A methionine on an exposed strand, with a proline beside it, forms a small nonpolar patch at the centre of this site. The target is a TIGR02450 family Trp-rich protein from Pseudomonadota, and the binder is a 121-residue nanobody. Every structure and outcome here comes from computation, and nothing has been measured.

Target sequence: MTTTRRLNPEKLLLSKWTAAAPRDKEKHFLVVALGRPAPDCPVETVTLEAVYTRHQQTMPWQALRDDEQWRQGWK

Starting nanobody: QWQLVESGGGLVQAGGSLRLSCTASGRTLSDYTVGWYRQTAGNEREWVAFILTNGMTIYADSVKGRFTISRDNAKNTVYLQMNSLKPEDTAVYYCARFEVNPRIKYVYDYWGQGTPVTVSS

Backbone model:
Amino acid sequence: MTTTRRLNPEKLLLSKWTAAAPRDKEKHFLVVALGRPAPDCPVETVTLEAVYTRHQQTMPWQALRDDEQWRQGWK
Amino acid sequence: QWQLVESGGGLVQAGGSLRLSCTASGRTLSDYTVGWYRQTAGNEREWVAFILTNGMTIYADSVKGRFTISRDNAKNTVYLQMNSLKPEDTAVYYCARFEVNPRIKYVYDYWGQGTPVTVSS
């Protein structure tokens, strides 16, 4: 990986994402939740919902910086 | 009532390997995202590796190529294989299960008590 995108995790709610290599026929995602250990702590995780299947996954927000796996927007 | 239990920690020399286990009693891990975190004294905990319900794995840059997360659903267990250990990997390692309530878009997290790992030079 030669490039890492810059993201503000506090701004990720409702952002739209596309998996570069879709699995289980899930390509387009919406961030539906942010996770933090306490109210005064930084965001640690995001929850993505696959638009078609409604399946949700929680992951570190930093995973979205990998532009070989994720494209911002619904492409 | 139910517990996440980490095991497999210990003392190991640099360059060595350990395999950590995270097991749940009374609840399944198979339908949930599970992550490993670590924490050193006086510092915030940091994420290390995640395994998603669809099998996707995600690693922190500091451990890529050295650590592998996997799950065995028949044993209700998630593993962290740690190779090429360095003194900076010394920490208490915790596993966490993340549960999403889709109606209120809330994430519940459940944590184990941790297993200490010491890597000596």

Numbering runs sequentially along each chain, without an antibody scheme. Initially, the binder's Trp47, Phe50, Leu52 and Ile58 gather around that patch, target Met59 and Pro60, while binder Thr33 and Thr53 hydrogen-bond to the same strand. Each candidate carries mutations in the parent sequence, meaning the best nanobody so far.

## Candidate 1: positions 56 and 98

With serine in place of both Met56 (CDR2) and Phe98 (CDR3), the design ranks far worse and has no reliable pose. In the parent, Met56 only grazes target Arg23, Gln69 and Trp70, while Phe98 rests against target Thr58. Lost nonpolar surface may be the cause, though the two mutations cannot be separated.

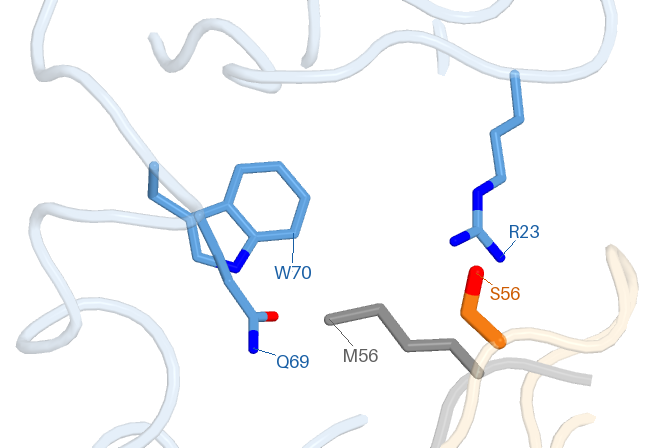
Serine in place of Met56 near target Arg23, Gln69 and Trp70, with the old side chain gray, the new one orange and target residues blue. Only one of the repeated predictions is pictured each time, with dashes for its possible hydrogen bonds; the text follows the consensus of the predictions, so the two can differ.

## Candidate 2: positions 52 and 54

Histidine in place of Leu52 and tryptophan in place of Asn54, both in CDR2, are together expected to hurt. Leu52 lies against target Gln57 and Met59, and Asn54 brushes target Arg23, Asp24 and Gln57. Two new rings might crowd the loop, but the modelled complex is too uncertain to say.

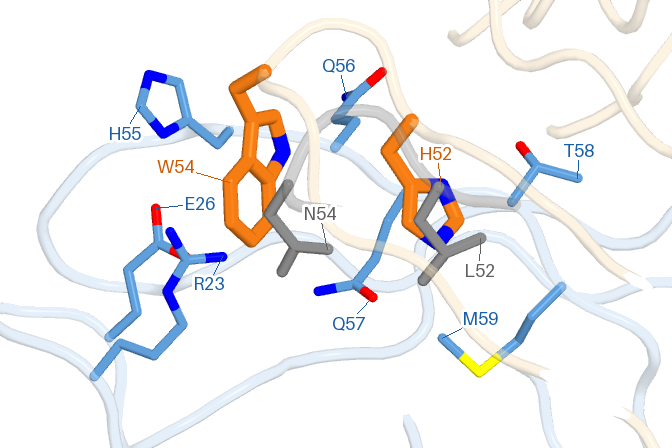
Histidine in place of Leu52 and tryptophan in place of Asn54, near target Arg23, Glu26, Gln57 and Met59.

## Candidate 3: position 52

Tyrosine in place of Leu52, alone, ranks far lower. No dependable pose shows what becomes of the leucine's packing against target Gln57 and Met59. Either the bulk of the ring or its polar hydroxyl could be responsible.

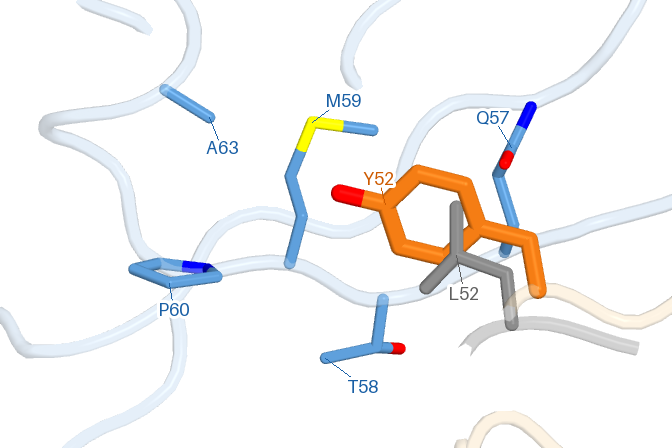
Tyrosine in place of Leu52, beside target Gln57, Met59 and Pro60.

## Candidate 4: position 50

The nanobody is predicted to bind worse with tyrosine in place of Phe50 in CDR2. The phenylalanine covers target Thr45, Met59 and Pro60, a largely nonpolar surface where an added hydroxyl might shed water without finding a partner. The candidate's own placement is uncertain.

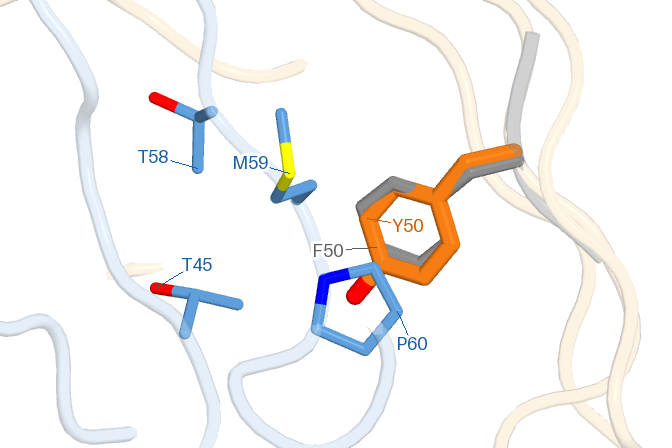
Tyrosine in place of Phe50, with target Thr45, Met59 and Pro60.

## Candidate 5: position 52

Phenylalanine in place of Leu52 ranks far worse, with no trustworthy pose. Since this ring lacks tyrosine's hydroxyl, shape is the likelier problem: the space beside target Gln57 and Met59 seems to suit a branched aliphatic side chain better than a flat aromatic one.

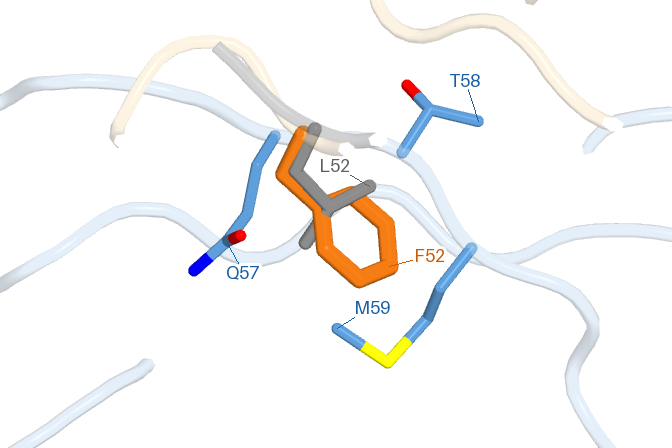
Phenylalanine in place of Leu52, next to target Gln57, Thr58 and Met59.

## Candidate 6: positions 105 and 109

Asparagine in place of Lys105 with threonine in place of Asp109, both in CDR3, ranks better. Position 105 trades a salt bridge with target Glu49 for packing against target Leu13. Position 109, previously without a lasting contact, now skims target Arg36, and binder Val107 settles against target Gly35. The salt bridge appears dispensable, and both mutations enter the parent sequence.

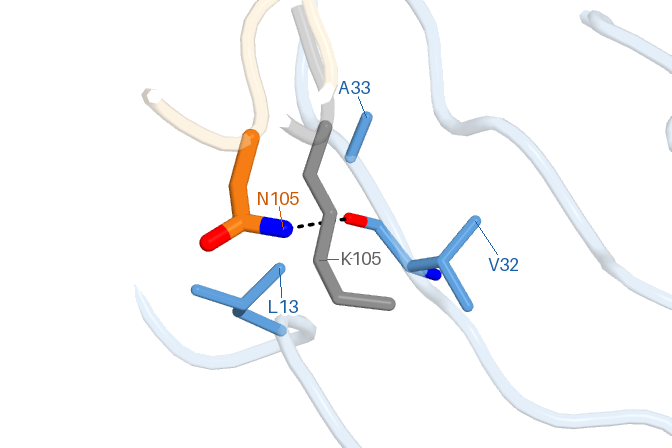
Asparagine in place of Lys105 near target Leu13, Val32 and Ala33, with the old binder laid onto the new pose.

## Candidate 7: positions 53 and 58

Serine in place of Thr53 and aspartate in place of Ile58, both in CDR2, leave the ranking about the same. Position 53 loses its hydrogen bonds to target Gln57, and position 58 leaves target Met59 and Ala63 for the like-charged target Asp66. A new salt bridge from binder Lys64 to that same Asp66 may offset some of the cost. The parent sequence stands.

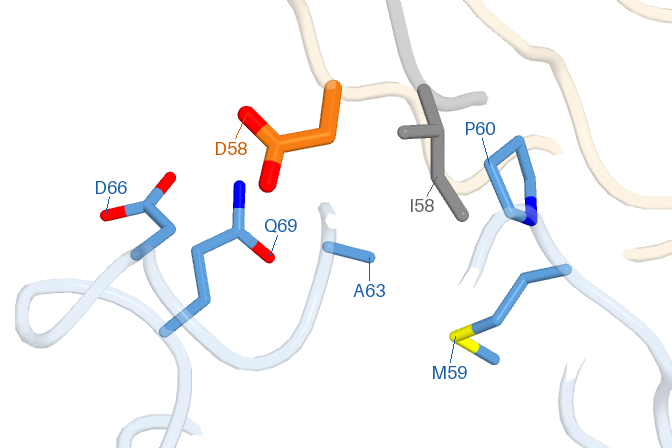
Aspartate in place of Ile58, among target Met59, Ala63 and Asp66.

## Candidate 8: positions 100 and 105

In CDR3, proline in place of Val100 and glycine in place of Asn105 are jointly expected to help. Pro100 keeps the valine's contact with target Thr47. Gly105 gives up target Leu13 and makes a backbone-to-backbone hydrogen bond with target Leu34, while binder Trp111 reaches target Pro37. Proline may stiffen the loop while glycine lets it turn toward the strand. Both are carried forward.

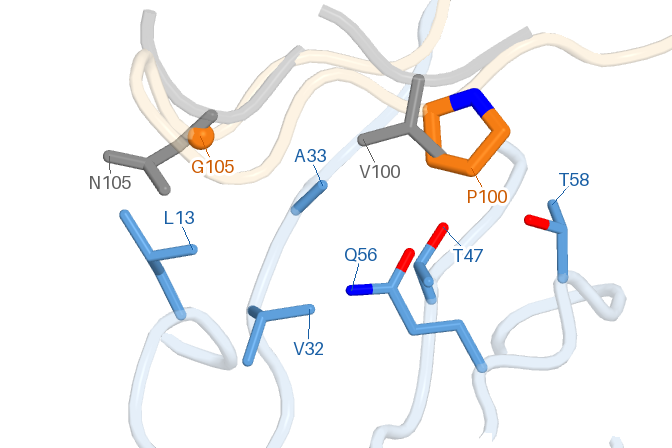
Glycine in place of Asn105 and proline in place of Val100, with target Leu13, Ala33 and Thr47.

## Candidate 9: positions 52 and 58

The design ranks far lower with serine in place of Leu52 and methionine in place of Ile58. In the parent, Leu52 meets target Gln57 and Met59, and Ile58 meets target Pro60 and Ala63. Serine may be too small and polar to replace leucine, but neither mutation is isolated and no reliable pose emerges.

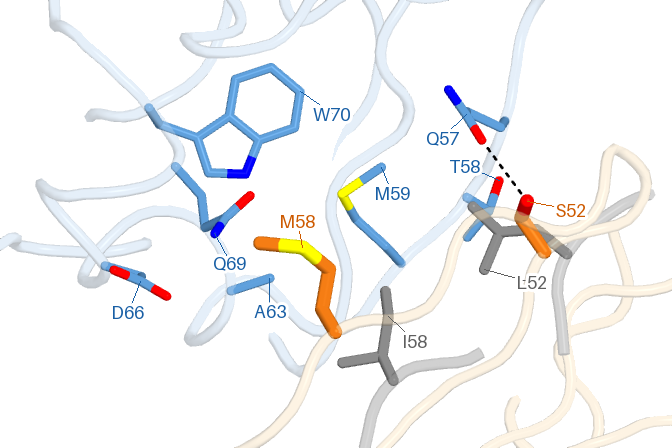
Methionine in place of Ile58 and serine in place of Leu52, near target Gln57, Met59 and Ala63.

## Candidate 10: positions 100 and 104

Valine in place of Pro100, combined with threonine in place of Ile104 in CDR3, is predicted to bind far worse. Their own contacts do not explain this: position 100 still touches target Thr47, and position 104 has no stable partner either way. Elsewhere, binder Gly105 loses its bond to target Leu34, and binder Phe98 and Pro102 leave target Thr45 and Val32 respectively, suggesting an altered loop shape.

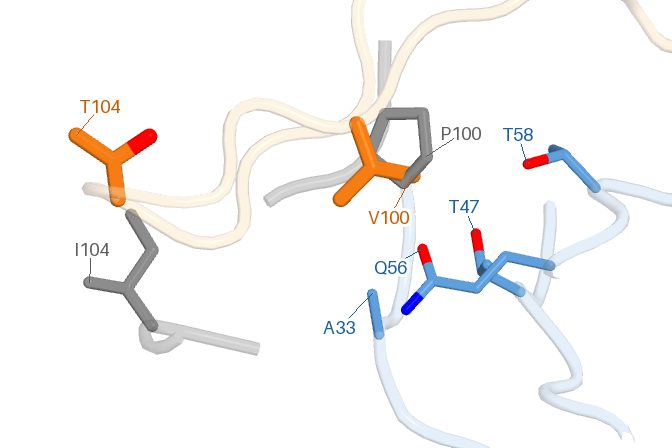
Valine in place of Pro100 and threonine in place of Ile104, with target Ala33, Thr47 and Thr58.

## Candidate 11: position 33

Histidine in place of Thr33 in CDR1 is expected to hurt greatly. The threonine nestles against target Thr58 and hydrogen-bonds to its backbone. A larger imidazole probably cannot reproduce that close fit, although the candidate yields no dependable pose to confirm it.

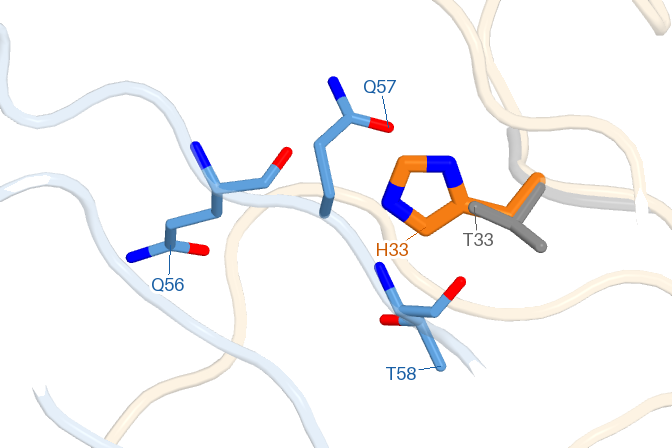
Histidine in place of Thr33 beside target Gln56, Gln57 and Thr58, with the candidate laid onto the parent's pose.

## Candidate 12: positions 53 and 105

With glutamine in place of Thr53 and aspartate in place of Gly105, the nanobody ranks higher. Gln53 keeps the backbone hydrogen bond to target Gln57, with packing replacing the other bond, and the backbone pairing of position 105 moves from target Leu34 to Arg36. The pose shifts: binder Asn54 gains a hydrogen bond to target Glu26, while binder Phe50 leaves target Thr45 and Met59. The gain may reflect this wider rearrangement, and the parent sequence takes both mutations.

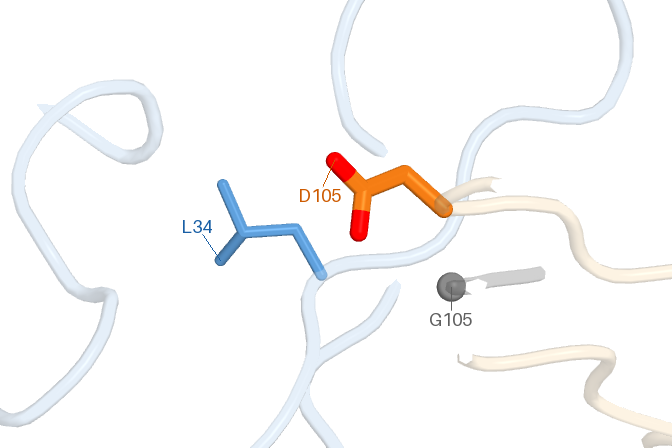
Aspartate in place of Gly105 near target Leu34, with the old binder laid onto the new pose.

## Candidate 13: positions 33 and 52

Isoleucine in place of Thr33 plus methionine in place of Leu52 ranks far worse and cannot be placed reliably. Isoleucine branches like threonine but lacks a hydroxyl for the backbone of target Thr58. Methionine might also fit target Gln57 and Met59 less well, so the cause remains open.

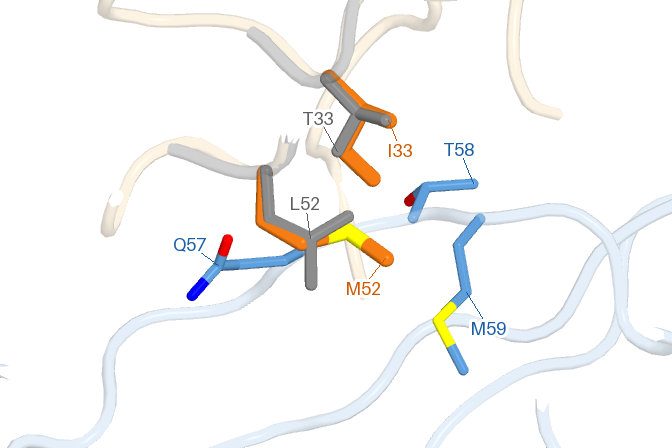
Methionine in place of Leu52 and isoleucine in place of Thr33, laid onto the parent's pose beside target Gln57, Thr58 and Met59.

## Candidate 14: position 58

Valine in place of Ile58 is predicted to bind better. One carbon smaller, it stays against target Ala63 and releases target Met59. Binder Asn54 gains a backbone hydrogen bond to target Arg23 and binder Lys64 a salt bridge with target Glu68, while binder Met56 leaves target Gln69. Less bulk may let the neighbouring residues settle closer. Val58 joins the parent sequence.

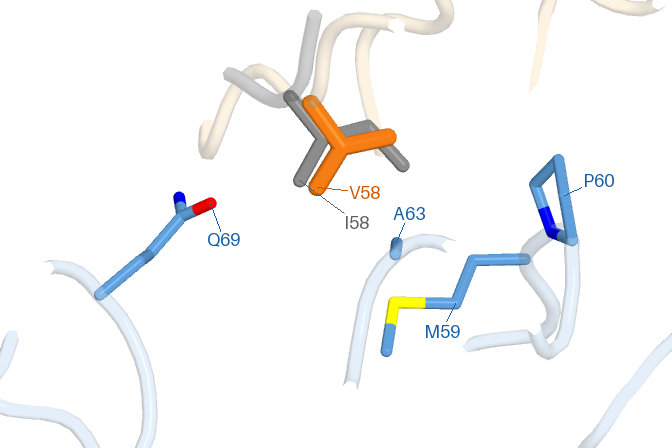
Valine in place of Ile58, with target Met59, Pro60, Ala63 and Gln69.

## Candidate 15: positions 33 and 53

Together, proline in place of Thr33 and serine in place of Gln53 rank far lower, leaving the pose unresolved. The parent's residues hydrogen-bond to target Thr58 and Gln57 respectively. Proline removes the hydroxyl and constrains the backbone, making it a plausible culprit, though serine may contribute.

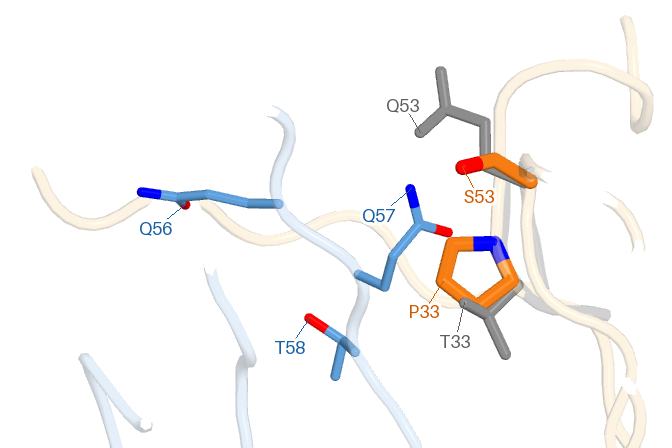
Serine in place of Gln53 and proline in place of Thr33, laid onto the parent's pose near target Gln56, Gln57 and Thr58.

## Candidate 16: position 107

Glutamate in place of Val107 in CDR3 is expected to hurt severely. The valine lies against target Gly35, Arg36 and Thr45 and pairs its backbone with that of Arg36; glutamate holds no lasting contact. Binder Tyr37 also loses its hydrogen bond to target Glu44. A carboxylate is probably costly to bury here, especially near that acidic residue.

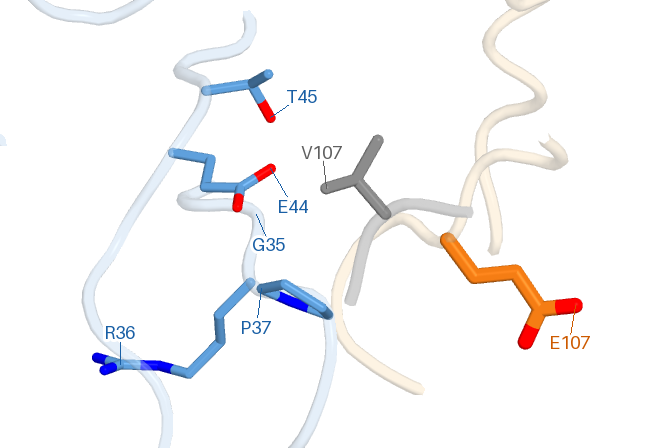
Glutamate in place of Val107, with target Gly35, Arg36, Glu44 and Thr45.

## Candidate 17: positions 52 and 107

The candidate with methionine in place of Leu52 and proline in place of Val107 ranks far worse. In a shifted pose, Met52 still reaches target Gln57 and Met59, whereas Pro107 keeps none of the valine's contacts. Proline has no amide hydrogen for pairing with the backbone of target Arg36, which points toward position 107 without proving it.

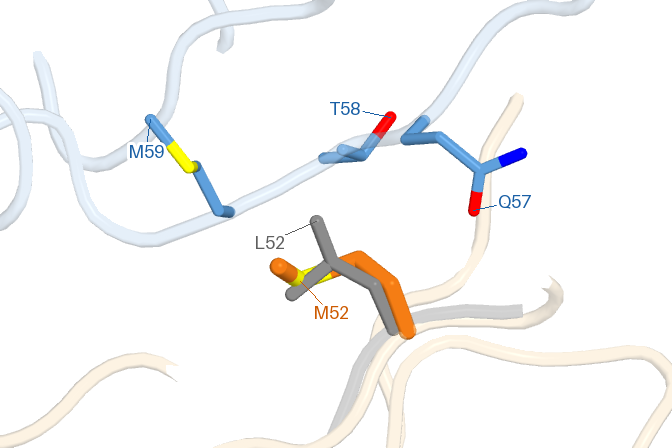
Methionine in place of Leu52, alongside target Gln57, Thr58 and Met59.

## Candidate 18: position 50

Asparagine in place of Phe50 is predicted to bind far worse. Where the ring sits on target Pro60, the small amide only grazes target Met59, Pro60 and Ala63. Hydrogen bonds from binder Thr33 to target Thr58 and binder Tyr37 to target Glu44 also disappear, so the nonpolar ring may help seat the wider interface.

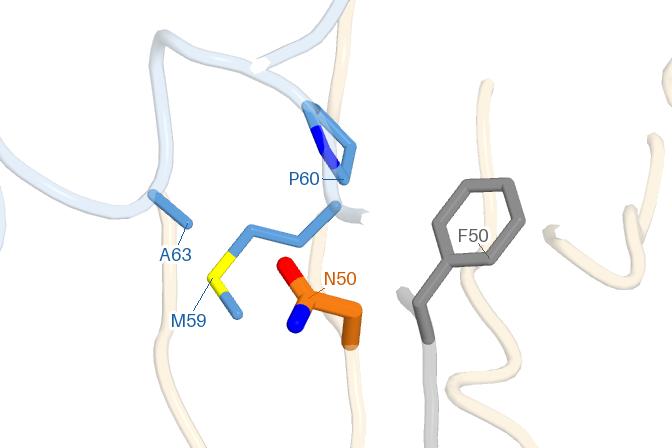
Asparagine in place of Phe50, near target Met59, Pro60 and Ala63.

## The resulting design

Candidate 14 is the overall best and ranks far better than the start, with a confidently predicted interface. It carries Gln53, Val58, Pro100, Asp105 and Thr109.

Final sequence: QWQLVESGGGLVQAGGSLRLSCTASGRTLSDYTVGWYRQTAGNEREWVAFILQNGMTVYADSVKGRFTISRDNAKNTVYLQMNSLKPEDTAVYYCARFEPNPRIDYVYTYWGQGTPVTVSS

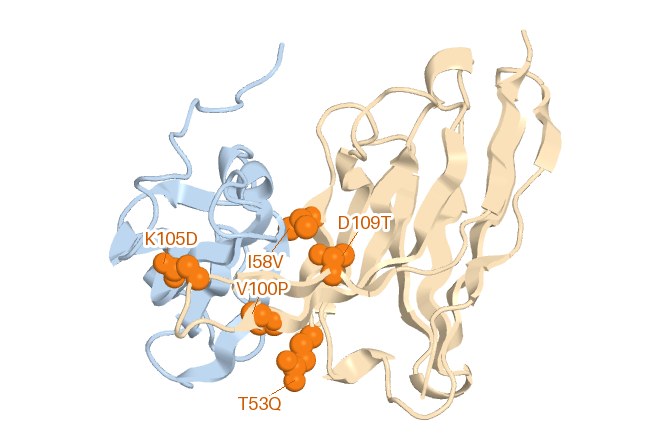
The whole final complex, with the target pale blue, the binder pale orange and side chains that differ from the start as orange spheres.

## What this target wants

Along the target strand from Gln57 to Pro60, the predictions favor a close fit from three binder residues: threonine at 33 to bond with the backbone, a nonpolar phenylalanine at 50 to cover the proline, and leucine at 52. At binder position 58, valine is preferred to isoleucine against target Ala63.

In CDR3, they favor backbone pairing with target Arg36 through positions 105 and 107, with a compact nonpolar side chain at 107. Binder Phe98 and Pro100 pack against target Thr58. The binder's Gln53, Pro100, Asp105 and Thr109 each arrive with another mutation, so their individual value is uncertain. Around this core, the model places binder Trp47 on target Pro60, Gln62 and Ala63, and matches the target's acidic residues with polar partners: binder Tyr37 and Arg45 for target Glu44, binder Asn54 for target Glu26, and binder Lys64 for target Asp66 and Glu68.

The predictions disfavor aromatic rings at binder position 52, added polarity at 50, histidine at 33 and glutamate at 107. Paired mutations also caution against isoleucine or proline at 33 and proline at 107.